The target is a Mur ligase C-terminal domain-containing protein from a Flavobacteriales bacterium, possibly just one domain of the full protein.

Target sequence: MRATIQSIEKALDNKLVSARKENLQRLADIEHRLEFVATVDGVEYINDAKSTDVNSTWYSLDCLEGPVIWIASSCQFEEDYALLKEVDISNVKALIVLGEAKDEFVRRFDGRIELVTKVNTLTEAVSHAMIGSDKGDMVLFSPACSDYQNFRHYKEAGQQFRKAVREVQLINR

Starting binder, an 82-residue minibinder: MSERIRELAEELIELIEEKMESDGVNFNWDITMIRKVIDHPSKLMDNLATLLDNIRENYDDEEFEEAIEVIEELIEEIEEEE

Backbone model:
């Protein structure tokens, strides 16, 4: 299970999802779960807003080979942040954090991720990711928390991520 | 692109690097971004705003006084060119 999406991505050409397209489009056609959004300048943008706890995000990160620029949210009362010490983040190139508990979230990774920044909006997060990424990188929005108090539902967060990718792409052209 | 903006951006990088070394703080992302966008003033403006917010959220202004002054001057110079 753990290597299924990674194995499919490895087998595909630089349209990345050409051969995985059939299988991952059906799996990744689940709205807001490892949902492909766009390729911008050789960088893939993936919406995983449905991953509203650490375990779900851990699974998503494990499915990607990297390099991953991870956009995470943070929640003030998230109890499973102790699990962040256990998450394999070897494929994470950079961490961009938003939400109510940014400092606490970042502290869980101190020293394990060199490129870390804190932002206040998804648009800001996508802008930093788009500028800071290199060809071959993947940008993953995977909140790792149920931050629905700032977004009514994970669907709203996912829709805002998709919108931000489109808007920032137009500005950076 | 303004030579003044580039000079200030390089000065800012030096000031931040000094703070990273003396205080053990991590601004590696911010330095990386400034270097990537040093020739693109509008993108630089966005990164400066984020950096300033992060400095003021976590530190007293006196701790970063020189860097904050350079950030504010950079923002002013960029706005004048637009």
């Amino acid at each position: 299970m753990r290597a299924t999406i990674q194995s499919i991505e490895k087998a595909l050409d630089n349209k990345l999802v050409s051969a995985r397209k059939e299988n991952l489009q059906r799996l990744a056609d689940i709205e807001h779960r490892l949902e492909f959004v766009a390729t911008v300048d050789g960088v893939e943008y993936i919406n995983d807003a449905k991953s509203t706890d650490v375990n779900s995000t851990w699974y998503s990160l494990d499915c990607l080979e990297g390099p991953v620029i991870w956009i995470a949210s943070s929640c003030q009362f998230e109890e499973d942040y102790a699990l962040l010490k256990e998450v394999d983040i070897s494929n994470v190139k950079a961490l961009i954090v938003l939400g109510e508990a940014k400092d606490e979230f970042v502290r869980r990774f101190d020293g394990r991720i060199e490129l870390v920044t804190k932002v206040n909006t998804l648009t800001e997060a996508v802008s930093h990711a788009m500028i800071g990424s290199d060809k071959g990188d993947m940008v993953l929005f995977s909140p790792a928390c149920s931050d629905y108090q700032n977004f009514r539902h994970y669907k709203e967060a996912g829709q805002q991520f998709r919108k931000a990718v489109r808007e920032v792409q137009l500005i950076n052209r | 692109m303004s030579e003044r903006i580039r000079e200030l951006a390089e000065e800012l990088i030096e000031l931040i690097e000094e703070k990273m070394e003396s205080d053990g703080v991590n601004f590696n992302w911010d330095i990386t971004m400034i270097r990537k966008v040093i020739d693109h003033p509008s993108k630089l403006m966005d990164n400066l705003a984020t950096l300033l917010d992060n400095i003021r959220e976590n530190y007293d202004d006196e701790e970063f006084e020189e860097a904050i002054e350079v950030i504010e001057e950079l923002i002013e110079e960029i706005e004048e060119e637009e």

The site spans a target helix (E124, S127, H128, I131, G132), strand residues (A94, L115, V116, T117) and nearby loops (K93, E114, N120, S133, D134). The binder meets it with its second and third helices and the loop before the second. Below, residues numbered above 82 belong to the target and the rest to the binder.

All structures and binding effects here are computed, and none has been measured. Each design is built on the incumbent, the best design so far, and compared with it.

Design 1. In the binder's second helix, T32 only grazes the target's L115. How would T32Y change the interaction?

Prediction: It would strengthen it greatly. Y32 packs against L115 and G132 and hydrogen bonds to K93 and the G132 backbone, although M33 and K43 lose some packing. Glycine has no side chain, so G132 probably leaves room for a broad ring that threonine cannot fill. This design becomes the incumbent.

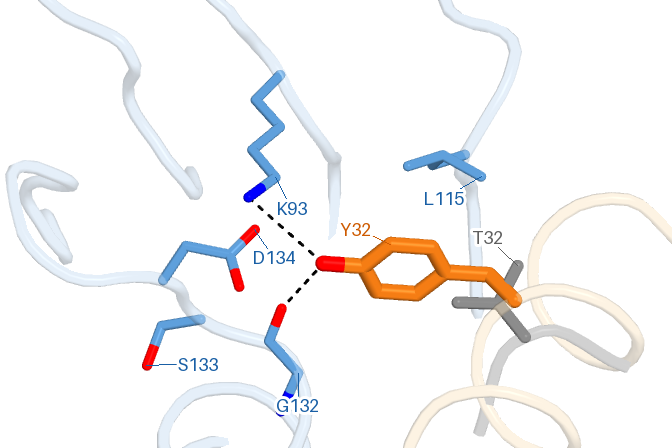
T32Y beside the target's K93, L115, G132 and D134, with the old side chain gray, the new one orange and target residues blue. In every panel, a dashed line is a polar contact in that particular model; a bond that most other predictions lack is treated as absent in the text.

Design 2. Neither S42 nor N47, in the third helix, holds a steady target contact in the incumbent. With S42R and N47A, would the complex be more or less stable?

Prediction: More stable. The new residues make no steady contact either, so contacts do not explain the gain. Arginine and alanine both suit helices and may steady the binder, but their contributions cannot be separated. Both are carried forward.

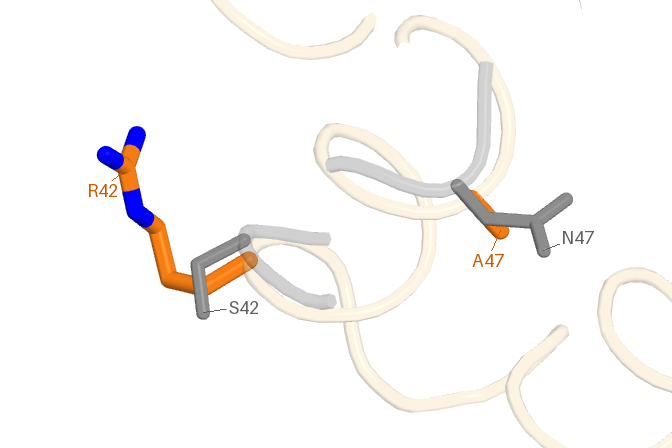
S42R and N47A, with no target residue close enough to be drawn.

Design 3. The loop residue N26 hydrogen bonds to the backbone of the target's E114, while Y32 lies against L115 and G132. Do N26Q and Y32V together raise binding?

Prediction: They don't; they lower it sharply, and no reliable bound arrangement emerges. Valine probably cannot cover the ring's surface, and the longer glutamine may misplace the loop's hydrogen bond. The incumbent stays.

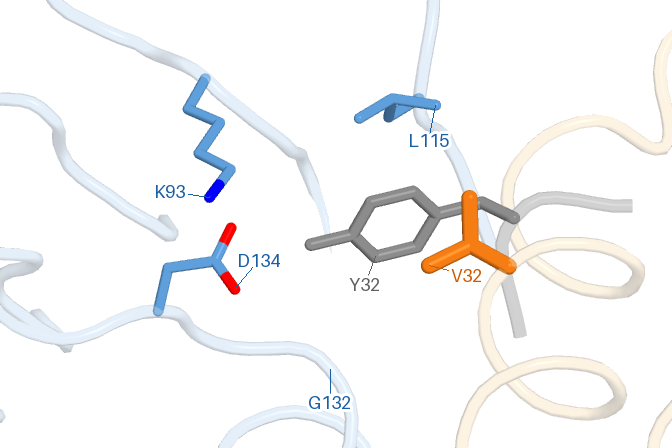
Y32V with the target's K93, L115, G132 and D134.

Design 4. In the second helix, W29 packs against the target's A94, V116, T117 and H128, and M33 against I131. What would W29F and M33Q do to the interaction?

Prediction: They would weaken it greatly. F29 still lies on the strands but leaves H128, and Y32 loses its bond to the G132 backbone. Q33 hydrogen bonds to H128 and packs on it and I131, apparently without making up the loss. Neither substitution is kept.

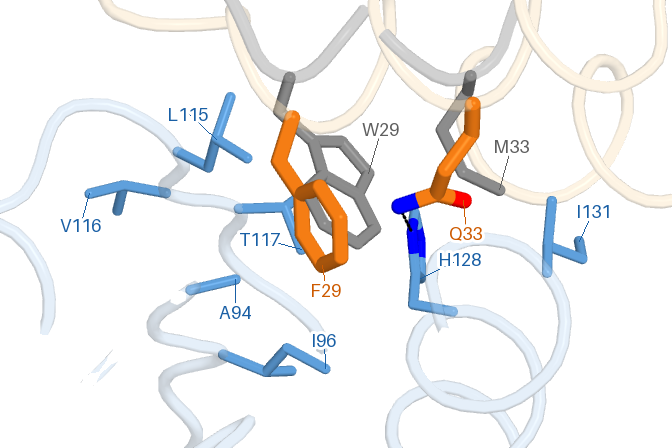
W29F and M33Q among the target's A94, I96, L115, V116, T117, H128 and I131.

Design 5. N26 bonds to the target's E114 backbone, and Y32 to K93 and G132. If N26A and Y32T went in, would the complex gain or lose stability?

Prediction: It would lose a great deal, and the binder's placement becomes uncertain. Threonine undoes the first substitution, while alanine has no side-chain group for hydrogen bonding. The losses may compound, and the incumbent stands.

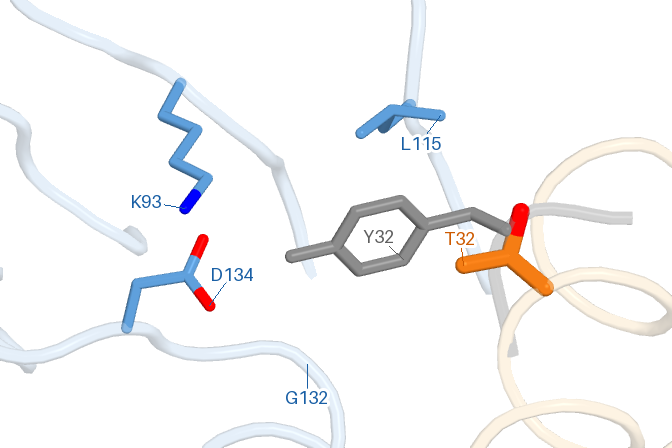
Y32T near the target's K93, L115, G132 and D134.

Design 6. K43, in the third helix, has no lasting contact with the target in the incumbent. Does K43L raise binding?

Prediction: It doesn't; binding is essentially flat. L43 only brushes I131, probably burying too little of its hydrophobic surface to matter. Lysine is retained.

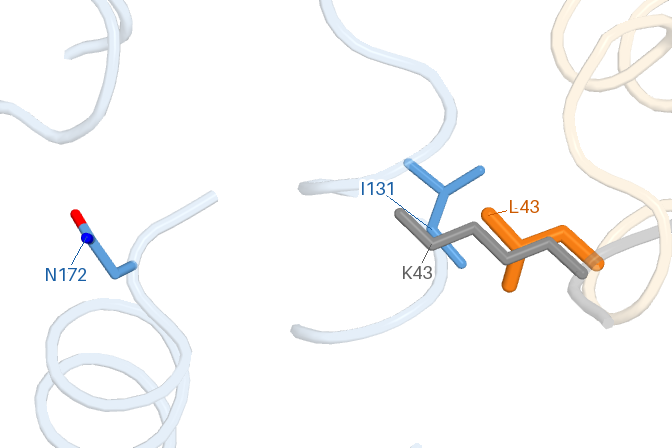
K43L beside the target's I131 and N172.

Design 7. N28, early in the second helix, lightly touches the target's E114 and L115, while Y32 packs on L115 and G132. How would N28Y and Y32D affect the interaction?

Prediction: They would weaken it severely, leaving no dependable model of the complex. Aspartate removes the ring and would bring a negative charge near the target's D134. A tyrosine one turn away appears unable to compensate, so the incumbent remains.

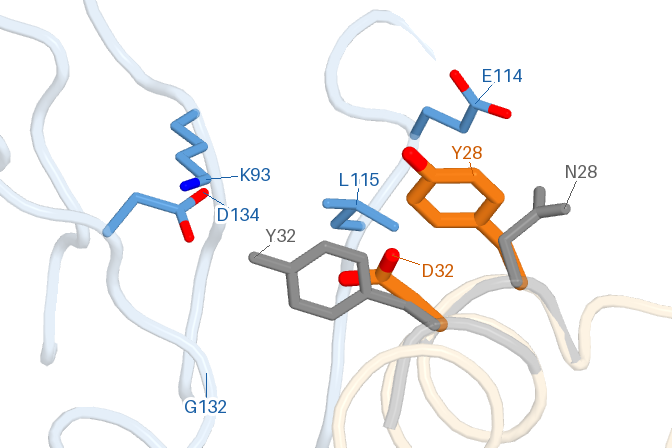
Y32D and N28Y, laid onto the earlier design's pose, with the target's K93, E114, L115, G132 and D134.

Design 8. N28 skims the target's E114 and L115, and Y32 reaches from L115 to G132. Would N28Q and Y32A make the complex more or less stable?

Prediction: Much less stable, with no trustworthy docking arrangement. Alanine probably leaves the ring's space empty, although glutamine's share of the loss is unknown. Both are dropped.

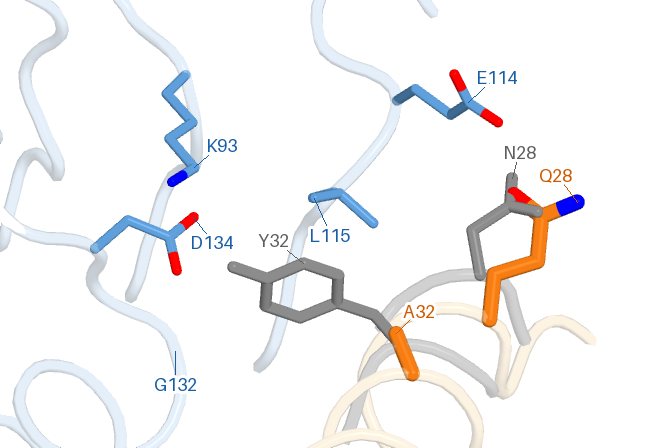
Y32A and N28Q with the target's K93, E114, L115, G132 and D134.

Design 9. W29 bridges the target's strands, at A94, V116 and T117, and its helix, at H128. Does W29F alone raise binding?

Prediction: No, it lowers it sharply. F29 packs on I96, L115, V116 and T117 but gives up A94 and H128. New hydrogen bonds from D30 to T117 and from T50 to H128 do not rescue it. The smaller ring likely fills this space less well, and tryptophan stays.

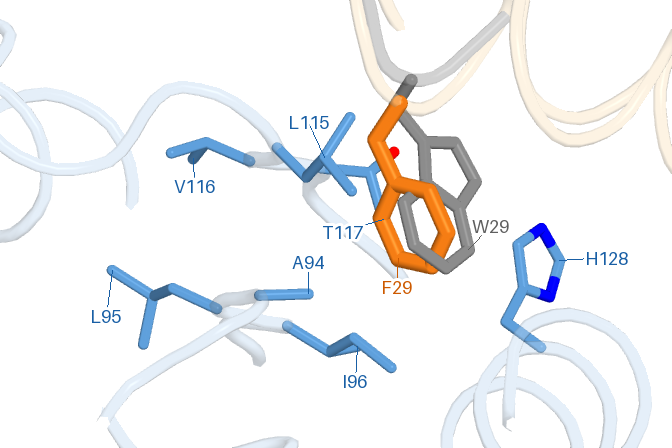
W29F among the target's A94, I96, L115, V116, T117 and H128.

Design 10. Y32 both packs on the target and hydrogen bonds to K93 and G132, while K43 makes no steady contact. How would Y32F and K43R change the interaction?

Prediction: They likely wouldn't change its strength. F32 loses the hydrogen bonds but still packs on L115 and G132, and R43 and K36 now pack on I131. The ring therefore seems to matter more than its hydroxyl, though the added packing could mask a cost. The incumbent is unchanged.

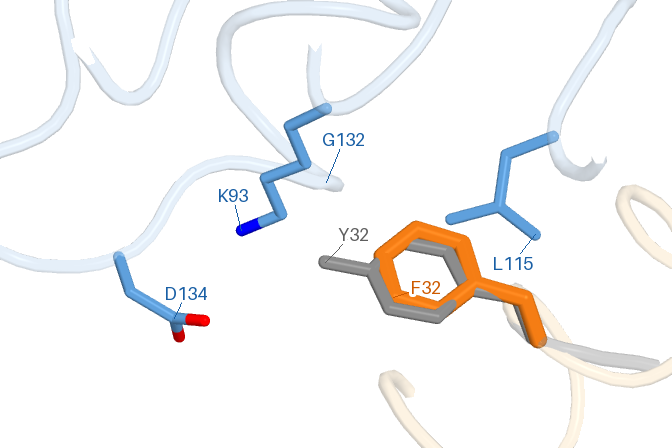
Y32F beside the target's K93, L115, G132 and D134.

Design 11. M33 rests on the target's I131. A turn further on, K36 packs on G132, hydrogen bonds to the S133 backbone and forms a salt bridge with D134. With M33Q and K36V, would the complex be more or less stable?

Prediction: Far less stable, and the binder has no convincing placement. Valine lacks lysine's reach and charge, while glutamine sets a polar group against hydrophobic I131. Either could contribute, and neither is kept.

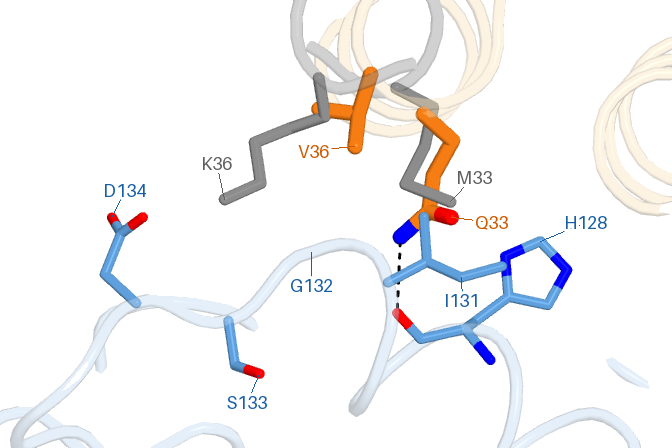
K36V and M33Q with the target's H128, I131, G132, S133 and D134.

Design 12. M33 packs against I131 on the target's helix. Does M33L raise binding?

Prediction: It doesn't; it lowers it. L33 also packs on I131, so the contacts offer no explanation. The branched side chain may fit less comfortably here than flexible methionine. The incumbent holds.

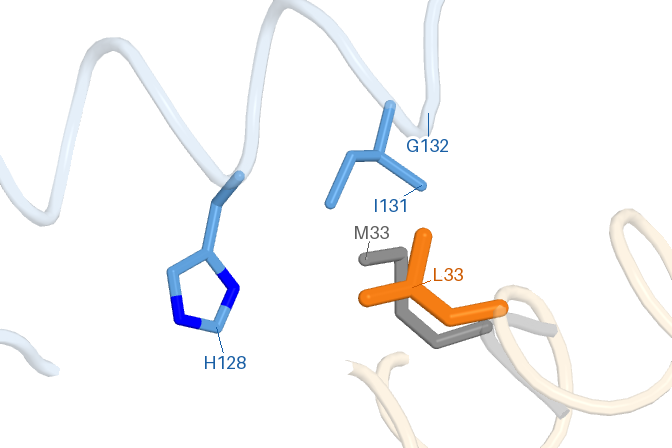
M33L next to the target's H128, I131 and G132.

Design 13. W29 lies between the target's strands and H128, with M33 on I131. What would W29K and M33I do to the interaction?

Prediction: They would weaken it greatly, and no bound structure can be trusted. Lysine replaces a broad ring with a charge in largely nonpolar surroundings, a likely cost, though isoleucine may add to it. Both are discarded.

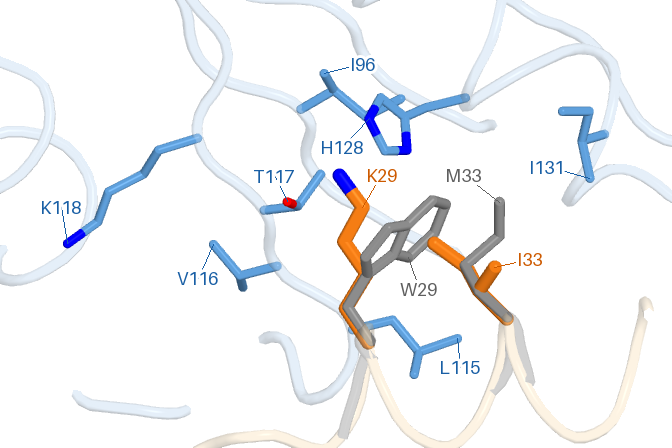
W29K and M33I, laid onto the earlier design's pose, with the target's I96, L115, V116, T117, H128 and I131.

Design 14. N28 has only a light touch on the target's E114 and L115, while K36 engages G132, S133 and D134. If N28P and K36G went in, how stable would the complex be?

Prediction: Much less stable, with the binding geometry unresolved. Glycine removes the salt bridge, and both glycine and proline can disturb a helix, so contacts and fold may both suffer. The incumbent stays.

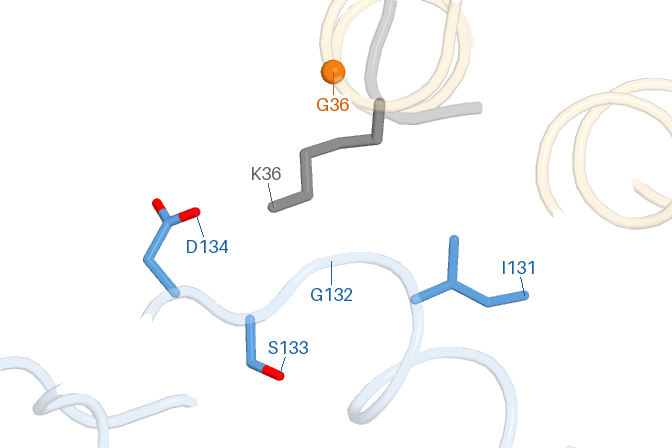
K36G near the target's I131, G132, S133 and D134.

Design 15. M33 packs on the target's I131, and T50, in the third helix, has no steady contact in the incumbent. Do M33L and T50L together raise binding?

Prediction: They do. L33 stays on I131, and L50 packs against S127 and H128. W29 adds packing on G132 and K36 bonds to the I131 backbone, although D53 comes near the like-charged E124. Since M33L alone was predicted to hurt, the gain points to T50L, probably through covering more of the target's helix. Both enter the new incumbent.

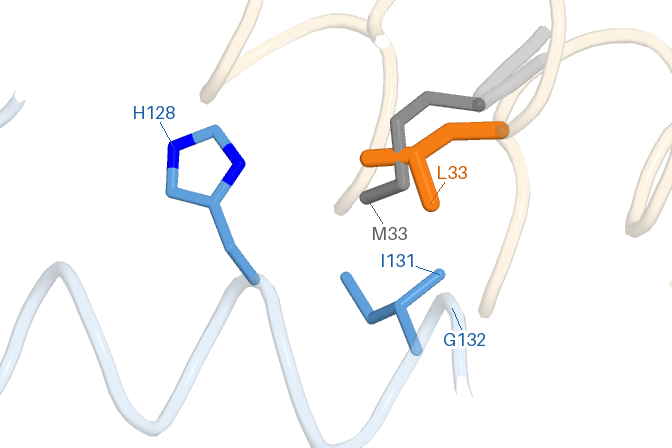
M33L with the target's H128, I131 and G132.

Design 16. W29 now packs on the target's A94, L115, T117, H128 and G132, and hydrogen bonds to H128. How would W29F change the interaction in this setting?

Prediction: It would weaken it. F29 packs on the strands and H128 but loses G132 and cannot donate the hydrogen bond. The bonds from N26 to E114 and from Y32 to K93 also go, though N28 gains one to E114. Tryptophan's size and shape again seem the better fit, and it stays.

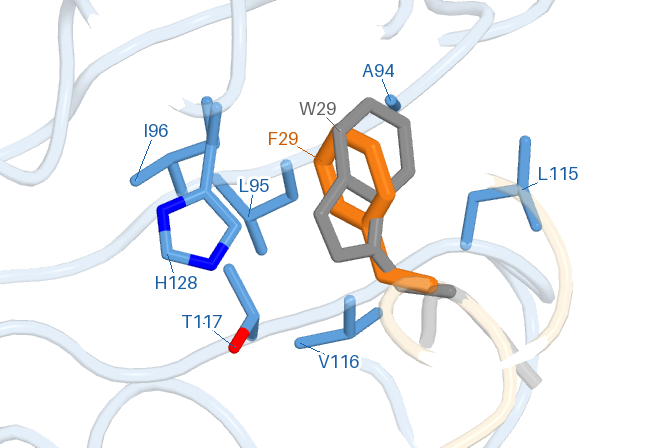
W29F beside the target's A94, I96, L115, V116, T117 and H128.

Design 17. Y32 covers the target's L115 and G132, and L50 covers S127 and H128. Would Y32T and L50V leave the complex more or less stable?

Prediction: Far less stable. T32 merely skims L115, while V50 packs on E124 and H128 and leaves S127. Design 1 suggests that losing the ring is costly, and valine's own effect is not isolated. Neither is kept.

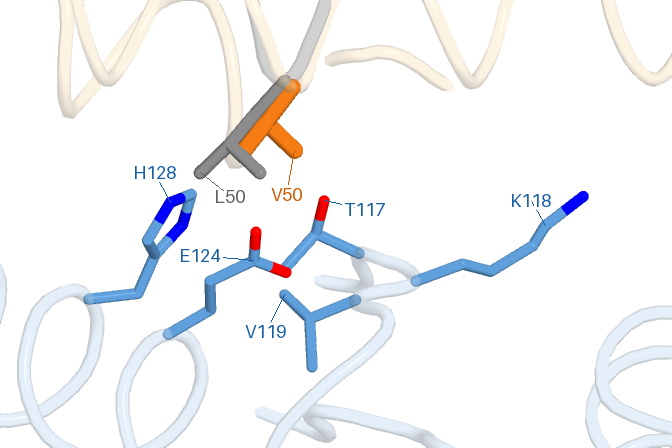
L50V, with the old binder laid onto the new pose, near the target's T117, K118, V119, E124 and H128.

Design 18. W29 packs between the target's strands and helix and hydrogen bonds to H128, while L33 rests on I131. Do W29Y and L33M raise binding?

Prediction: They don't; they lower it. Y29 keeps much of the packing and bonds to the H128 backbone, but loses G132. M33 packs on H128 and I131. Methionine was favored over leucine earlier, so the smaller ring is the likelier cause. The incumbent stands.

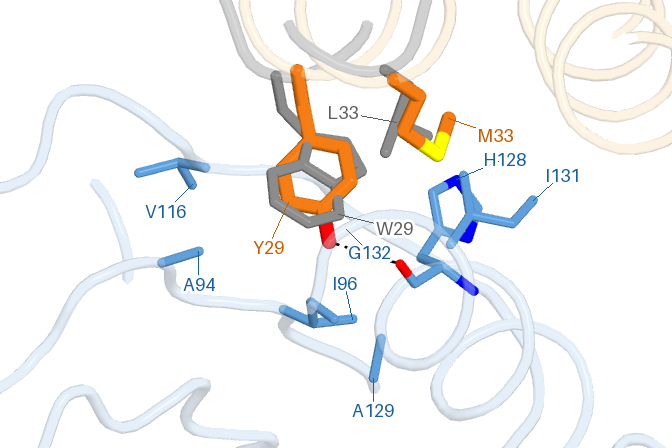
W29Y and L33M among the target's A94, I96, V116, H128, I131 and G132.

The best overall is design 15, which carries T32Y, M33L, S42R, N47A and T50L. It is predicted to bind far better than the start, with a confidently modelled interface.

Final sequence: MSERIRELAEELIELIEEKMESDGVNFNWDIYLIRKVIDHPRKLMDALALLLDNIRENYDDEEFEEAIEVIEELIEEIEEEE

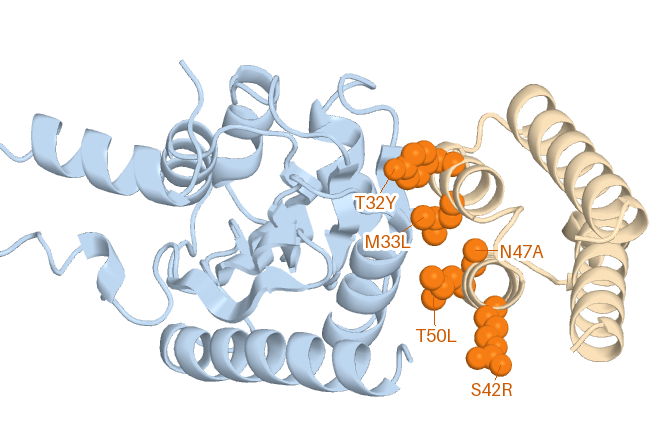
The whole final complex, with the target pale blue, the binder pale orange and side chains that differ from the start as orange spheres.

Against this target, the predictions favor two aromatic residues on the binder's second helix. Position 29 wants tryptophan, spanning the target's strands and H128. Position 32 wants a ring over L115 and G132, with tyrosine's hydroxyl apparently optional. They also favor a hydrophobic residue at 33 against I131, and leucine at 50 against S127 and H128. Lysine at 36, reaching D134, and asparagine at 26, bonding to the E114 backbone, look worth keeping, though neither was changed alone.

Position 43 appears tolerant, and arginine at 42 with alanine at 47 is favored as a pair without steady target contact. The predictions argue against smaller rings or lysine at 29, small or acidic residues at 32, and short, uncharged residues at 36.